Mutating a minibinder against a YedD-like protein

The starting design was a helical minibinder of 91 residues, set against a YedD-like protein from Raoultella sp. BIGb0138.

Target sequence: MKKIVIAGALFTLAGCVQVDNYDEVVKAPAPAGLEGYWQSKGPQSEMMSPDAIASLMVTKNGDTFDCRQWQRVIALPGKLMQRDDQVYNVTSGLDVYPVERSGNTLRYDRMTLTRVDRLTAECEQAWKKAAAETSAP

Starting design: SLAVLAAILANPRNRRRIRRRPDEAVEFRRYLPRFRRGARRLRENPGGEEAEELREYVREVYDALADLAEDLFTPSDFLIFMHLLFTIANQ

Here is the predicted structure of the unmutated complex.
Amino acid sequence: MKKIVIAGALFTLAGCVQVDNYDEVVKAPAPAGLEGYWQSKGPQSEMMSPDAIASLMVTKNGDTFDCRQWQRVIALPGKLMQRDDQVYNVTSGLDVYPVERSGNTLRYDRMTLTRVDRLTAECEQAWKKAAAETSAP
Amino acid sequence: SLAVLAAILANPRNRRRIRRRPDEAVEFRRYLPRFRRGARRLRENPGGEEAEELREYVREVYDALADLAEDLFTPSDFLIFMHLLFTIANQ
Repeated sequence: MKKIVIAGALFTLAGCVQVDNYDEVVKAPAPAGLEGYWQSKGPQSEMMSPDAIASLMVTKNGDTFDCRQWQRVIALPGKLMQRDDQVYNVTSGLDVYPVERSGNTLRYDRMTLTRVDRLTAECEQAWKKAAAETSAP
Repeated sequence: SLAVLAAILANPRNRRRIRRRPDEAVEFRRYLPRFRRGARRLRENPGGEEAEELREYVREVYDALADLAEDLFTPSDFLIFMHLLFTIANQ
């Protein structure tokens, strides 16, 4: 009498990467192929408007811009962070999302984003506004 | 629905944001019932002069809830919450 089959055991304590202090994040440069603009195609959730759009901008230096829009624009600057050979985006709101690229698709915040050539007009305006406030003459 | 809101409030990422912003969490709890009551009153009596003033009030409460939700929720849950408010207002 011996065989104990443990099926379906899950570690509930593993895997949640958290950041408590945004300023302490050491910014990582973008891995090859991650730089650019990424955007949701179609609805991200049945609980959202089908007109909602999620966008992510990633620079070579590892700066990011997470921009969501429906009736309002929610735009959060961020930093890429590398931890345990996994790339994350850490937003200024202390959101931490794994970022996983496969060709021209990106898994981000449980969404599939695709590479695009530019931000939406609304997100570009938000980015320019944020940049102007940081660099005010 | 209230089930959607309960899921948003139970999300650990949102609970972490809320703990960092207790004053805004208090205001959110004050504004949400005002929005629900105002929206219900508009549905029950959509015409008349009182309805226009109530519509302005509901819009102001909607905007206040949106401002609070931007700080209290993740961007995804913010968009879900805003769609929920839109649905409540247009039932």

Binder helix 5 lay across the target's M47, M48, R68, W70 and I74. Helix 4 presented acidic side chains to target R72, helix 2 reached target D20, L94, D95 and Y97, and helix 1 touched target M47. All structures and outcomes here were computed, so experiments might show different effects on binding. Each design was made from, and compared with, the best so far, called the incumbent.

1. The first design changed D to A at position 63, which had formed a salt bridge with target R72, and I to Y at position 80, which had rested on target M47 and M48. The modelled interface deteriorated sharply. Tyrosine kept both methionines and added target S45, but alanine scarcely reached R72. Either lost charge or added bulk could have been responsible.

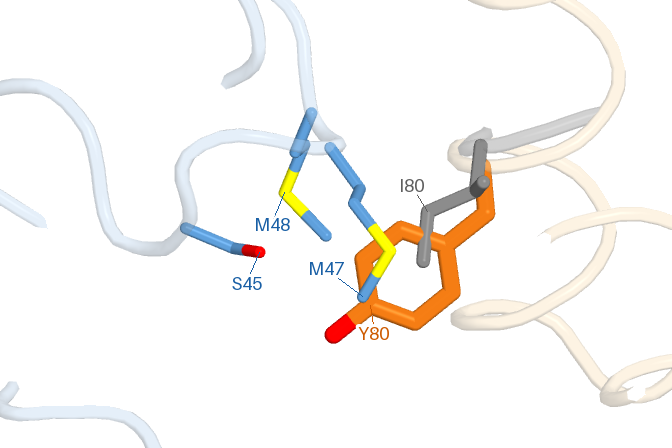
I to Y at position 80 beside target S45, M47 and M48, with the old side chain gray, the new one orange and target residues blue. These views use one predicted model apiece and draw its polar contacts as dashes; the text goes by what most predictions agree on, which may be fewer bonds.

2. S to L at position 76 replaced a hydrogen-bonding partner of target R68 and D109, while H to S at position 83 replaced a ring lying against target M48 and S49. A large deterioration of the modelled interface followed. Neither new residue held a steady contact, and the binder shifted, separating its P75 from target I74 and its L79 from target M48. Leucine lacks the hydroxyl, and serine was probably too short.

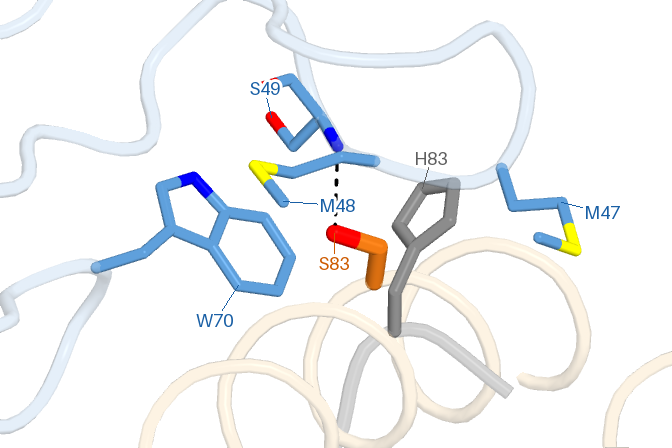
H to S at position 83, with target M47, M48, S49 and W70.

3. H to I at position 83 altered the contact with target M48 and S49 on its own. The modelled interface deteriorated greatly, and the binder could not be placed reliably. A branched aliphatic side chain may have been a poor substitute for a flat ring.

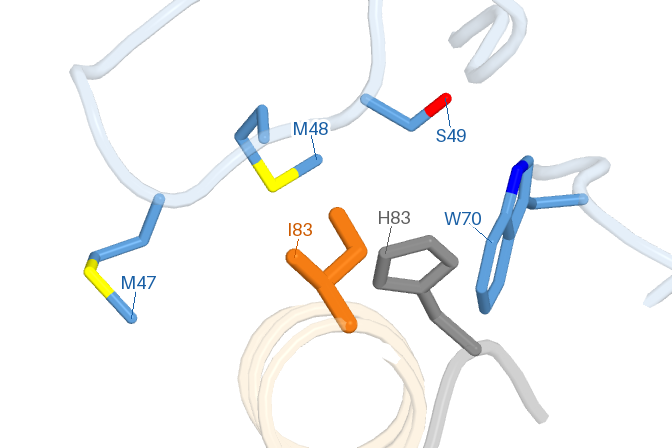
H to I at position 83, near target M47, M48, S49 and W70.

4. R to K at position 20, which lay on target L94, accompanied L to V at position 79, which lay on target M48 and R68. The modelled interface deteriorated substantially. Lysine only grazed L94, and valine kept M48 but lost R68, suggesting that reach mattered even when chemical character was conserved.

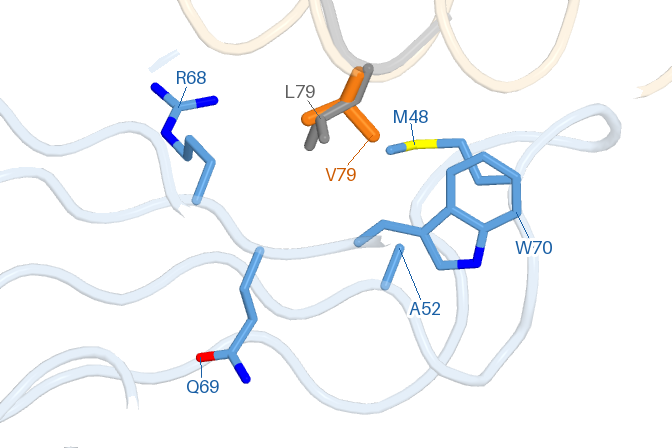
L to V at position 79, among target M48, A52, R68, Q69 and W70.

5. The mutations were R to T at position 13, previously against target Y97, and M to L at position 82, previously against target W70. The modelled interface was essentially unchanged, and the incumbent stayed. Threonine lost Y97, while leucine touched both W70 and target R72. The effects may have been small or may have cancelled.

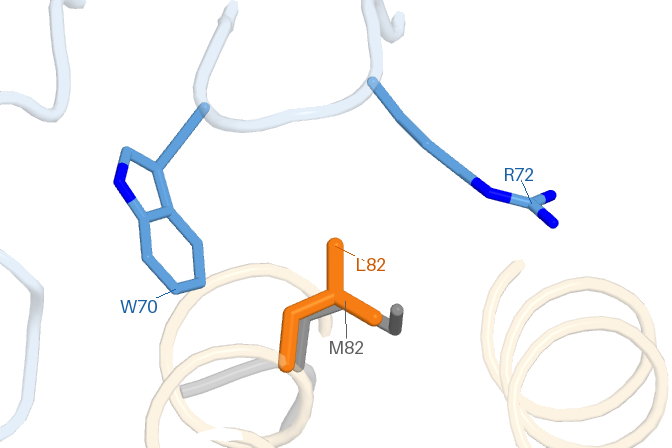
M to L at position 82, with target W70 and R72.

6. A to R at position 7, which had no steady contact, was combined with H to F at position 83, beside target M48 and S49. The modelled interface improved, and this design became the incumbent. Arginine reached target M47, and phenylalanine added target M47 and W70 to the histidine's contacts. A larger, nonpolar ring plausibly suited these methionine and tryptophan surfaces, although the gain could not be assigned to either mutation.

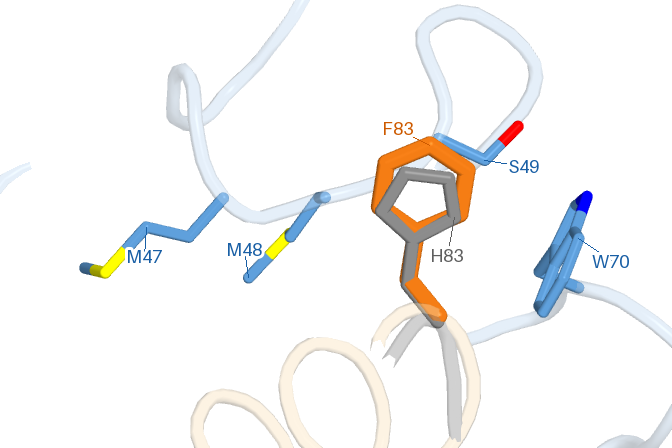
H to F at position 83, among target M47, M48, S49 and W70.

7. E to G at position 70 removed a side chain that paired with target R72 and leaned on target I74. The modelled interface deteriorated severely. Glycine made no lasting contact, and the binder adopted a different pose. Charge and packing disappeared together, and glycine may also have loosened the helix.

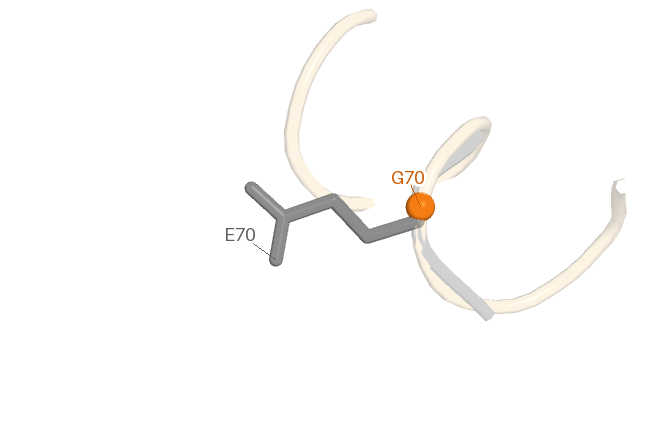
E to G at position 70, with the old binder laid onto the new pose and no target residue near enough to draw.

8. D to Y at position 67, a salt-bridge partner of target R72, came with I to F at position 80, on target M47 and M48. There was a marked deterioration in the modelled interface. Tyrosine found no steady partner, while phenylalanine added target S45. Binder S76 gained a hydrogen bond to target D109, but binder R7 approached the like-charged target R110. As in design 1, losing an acid was confounded with placing a ring at position 80.

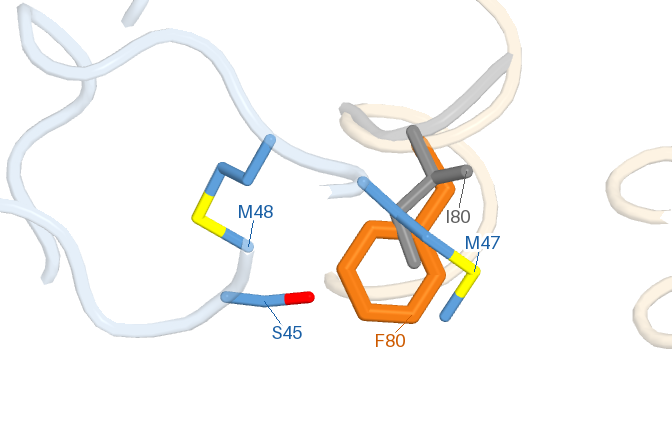
I to F at position 80, beside target S45, M47 and M48.

9. This design carried R to W at position 20, by then only brushing target L94, and F to M at position 78, which covered target R72 and I74. The modelled interface deteriorated heavily, leaving no dependable pose. Flexible methionine may have failed to replace the ring's broad face, or tryptophan may have been too bulky.

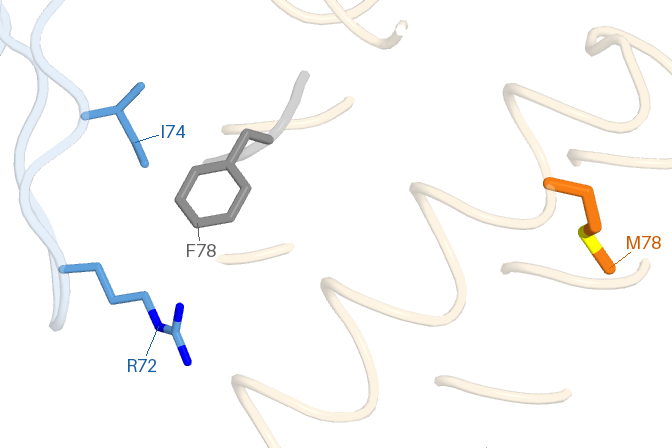
F to M at position 78, laid onto the earlier pose beside target R72 and I74.

10. R to M at position 7 changed a residue resting on target M47. The modelled interface deteriorated sharply, and the binder's placement became uncertain. The contacts did not explain this, since methionine can also pack and the starting design had docked with alanine here.

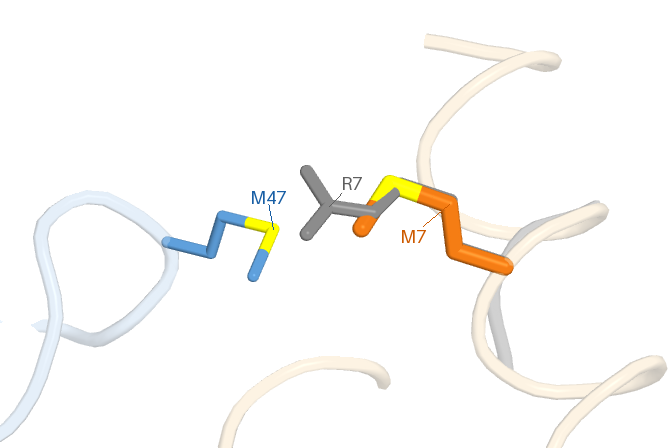
R to M at position 7, laid onto the earlier pose near target M47.

11. R to D at position 16 altered a residue bonded to target D20 and the backbone of target V19, and P to V at position 75 altered one nestled against target R68, I74 and L76. The modelled interface deteriorated greatly. Both positions lost steady contact, and the shifted binder also lost its R17 salt bridge to target D95 and its D63 and F78 contacts with target R72. Repulsion from D20 and the loss of proline's compact shape were both plausible causes.

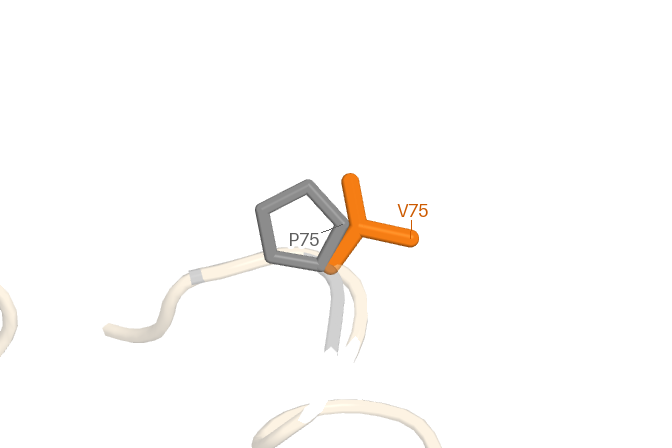
P to V at position 75, with the old binder laid onto the new pose and no target residue within drawing range.

12. T to V at position 74, a loop residue skimming target D95 and Y97, was paired with F to M at position 78, over target R72 and I74. The deterioration of the modelled interface was large, and no reliable pose emerged. Sharing a mutation with design 9 cast suspicion on the methionine, though it was never tested alone.

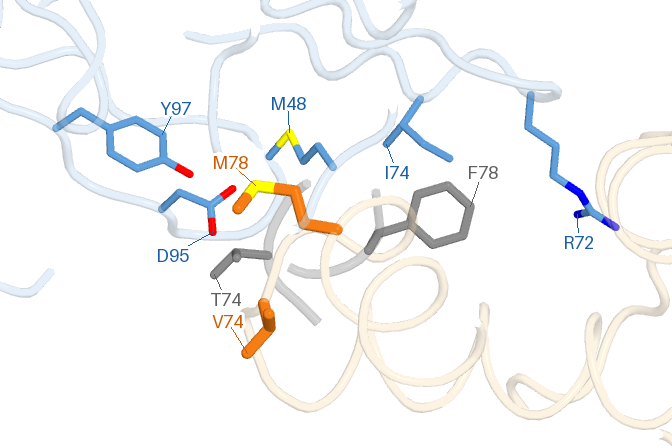
F to M at position 78 and T to V at position 74, laid onto the earlier pose with target M48, R72, I74, D95 and Y97.

13. F to R at position 78 exchanged only the ring on target R72 and I74. The modelled interface deteriorated severely, with no convincing placement. Together with the methionine designs, this suggested a need for aromatic packing, and arginine may additionally have repelled R72.

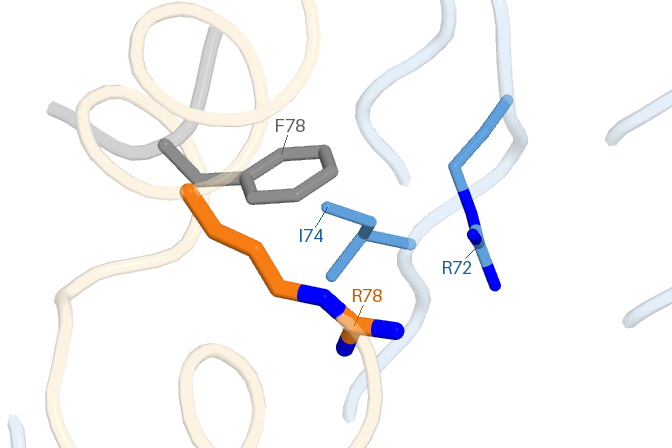
F to R at position 78, with target R72 and I74.

14. R to N at position 16, the partner of target V19 and D20, was joined by A to E at position 66, which sat against target R72. The modelled interface deteriorated, though less drastically than in the preceding design. Asparagine merely grazed target Q18. Glutamate formed a salt bridge with R72, but binder D63 and D67 lost theirs, and binder Y62 lost its hydrogen bond to target Q71. Binder S76 gained bonds to target R68 and D109, and binder L79 reached target I74. The added acid apparently competed with its neighbours.

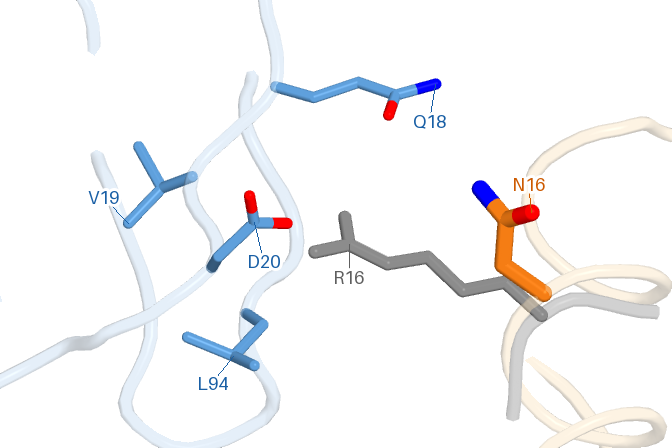
R to N at position 16, near target Q18, V19, D20 and L94.

15. R to I at position 7, on target M47, was made alongside I to L at position 80, on target M47 and M48. The modelled interface deteriorated substantially and yielded no trustworthy pose. Given design 10, losing the arginine might have sufficed, so leucine's effect remained unknown.

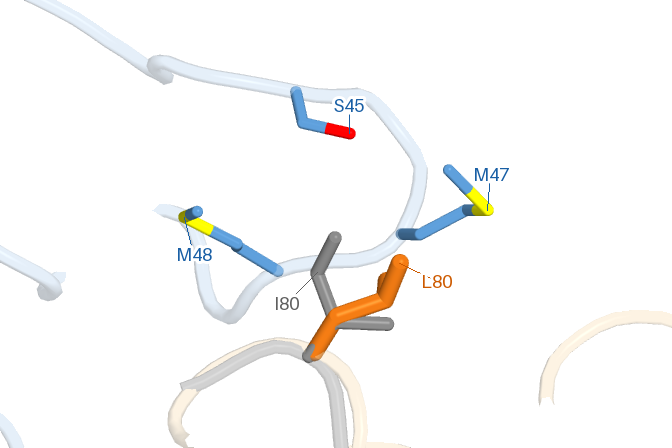
I to L at position 80, laid onto the earlier pose beside target S45, M47 and M48.

16. R to F at position 16 replaced the link to target V19 and D20, and D to Q at position 67 replaced a salt bridge to target R72. A steep deterioration of the modelled interface left the pose unresolved. Both mutations removed a charge complementary to the target, and either might have mattered.

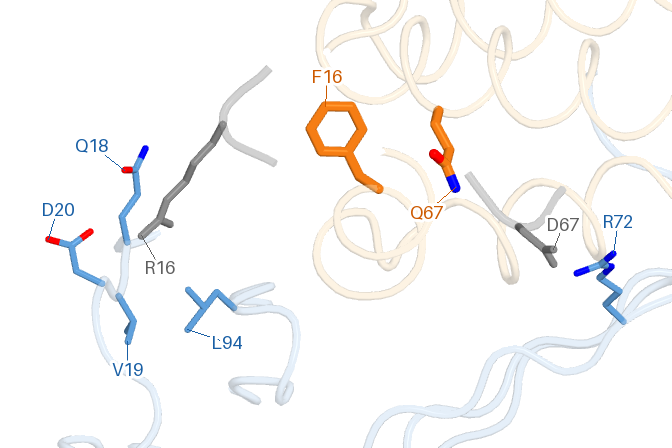
R to F at position 16 and D to Q at position 67, laid onto the earlier pose with target Q18, V19, D20, R72 and L94.

17. P to K at position 75 changed the residue tucked against target R68, I74 and L76. The modelled interface deteriorated greatly, and the binder found no reliable position. Consistent with the valine design, proline's compact ring and its shaping of the start of helix 5 seemed hard to replace.

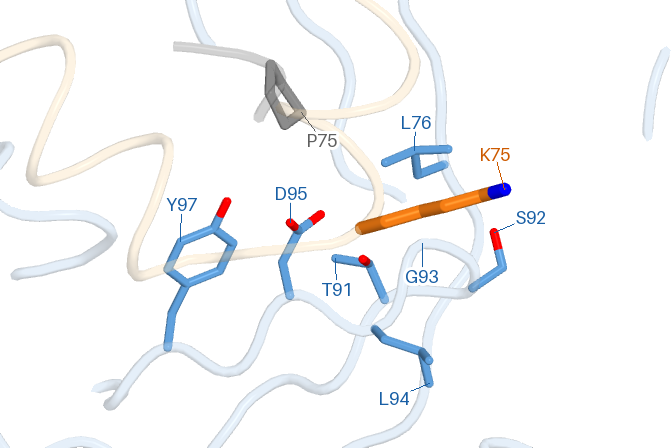
P to K at position 75, laid onto the earlier pose near target L76, L94, D95 and Y97.

18. M to E at position 82 altered a contact with target W70. The modelled interface improved, making this design the incumbent. Glutamate kept W70, added target Q71 and hydrogen-bonded to the backbone of target R72. Its carbon stem probably preserved the packing while its tip supplied a polar bond unavailable to leucine and absent with methionine.

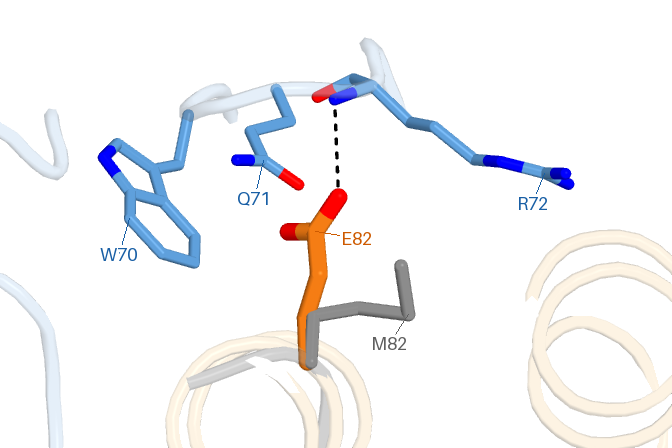
M to E at position 82, with target W70, Q71 and R72.

19. L to Y at position 32, without steady target contact, accompanied Y to W at position 62, which hydrogen-bonded to target Q71. The modelled interface held about level, and the incumbent remained. The new tyrosine made no lasting contact, while tryptophan packed against Q71, perhaps compensating for the lost bond.

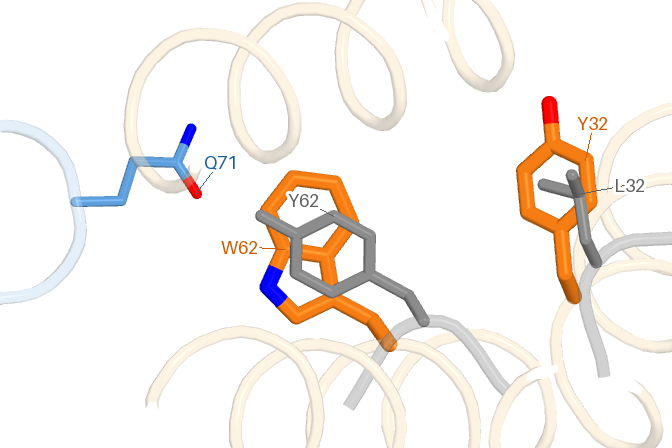
Y to W at position 62 and L to Y at position 32, with target Q71.

The best design overall was design 18, carrying A to R at position 7, H to F at position 83 and M to E at position 82. Its modelled interface was confidently predicted and greatly improved over the start.

Final design: SLAVLARILANPRNRRRIRRRPDEAVEFRRYLPRFRRGARRLRENPGGEEAEELREYVREVYDALADLAEDLFTPSDFLIFEFLLFTIANQ

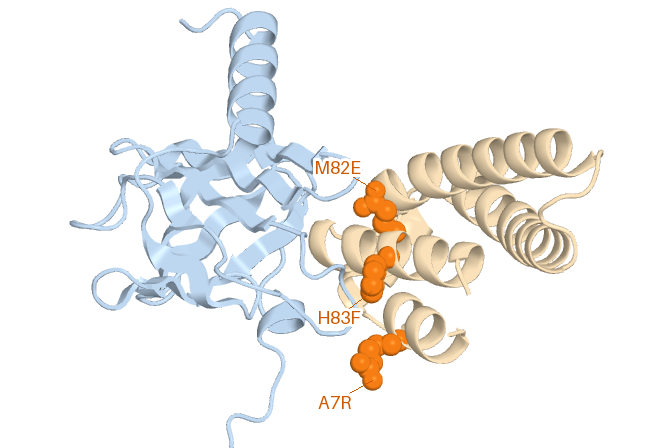
The final complex, with the target pale blue, the binder pale orange and side chains differing from the start as orange spheres.

The predictions favored a binder that surrounded target R72 with acids at positions 63, 67 and 70, a small residue at 66 and phenylalanine at 78. Along helix 5, they favored proline at 75, glutamate at 82 to reach the target backbone, and L79, I80 and F83 over the target's methionines, with binder F83 and F86 against target W70. At the margins, the preferred design kept arginines at position 7, by target M47, and along helix 2, facing the target's acids and Y97. Position 62 appeared to accept either tyrosine or tryptophan.

The clearest changes to avoid, each predicted to be harmful alone, were methionine at 7, glycine at 70, lysine at 75, arginine at 78 and isoleucine at 83. Paired mutations argued more tentatively against removing the charge at 16, 63 or 67, adding an acid at 66, shortening 79 or placing an aromatic ring at 80.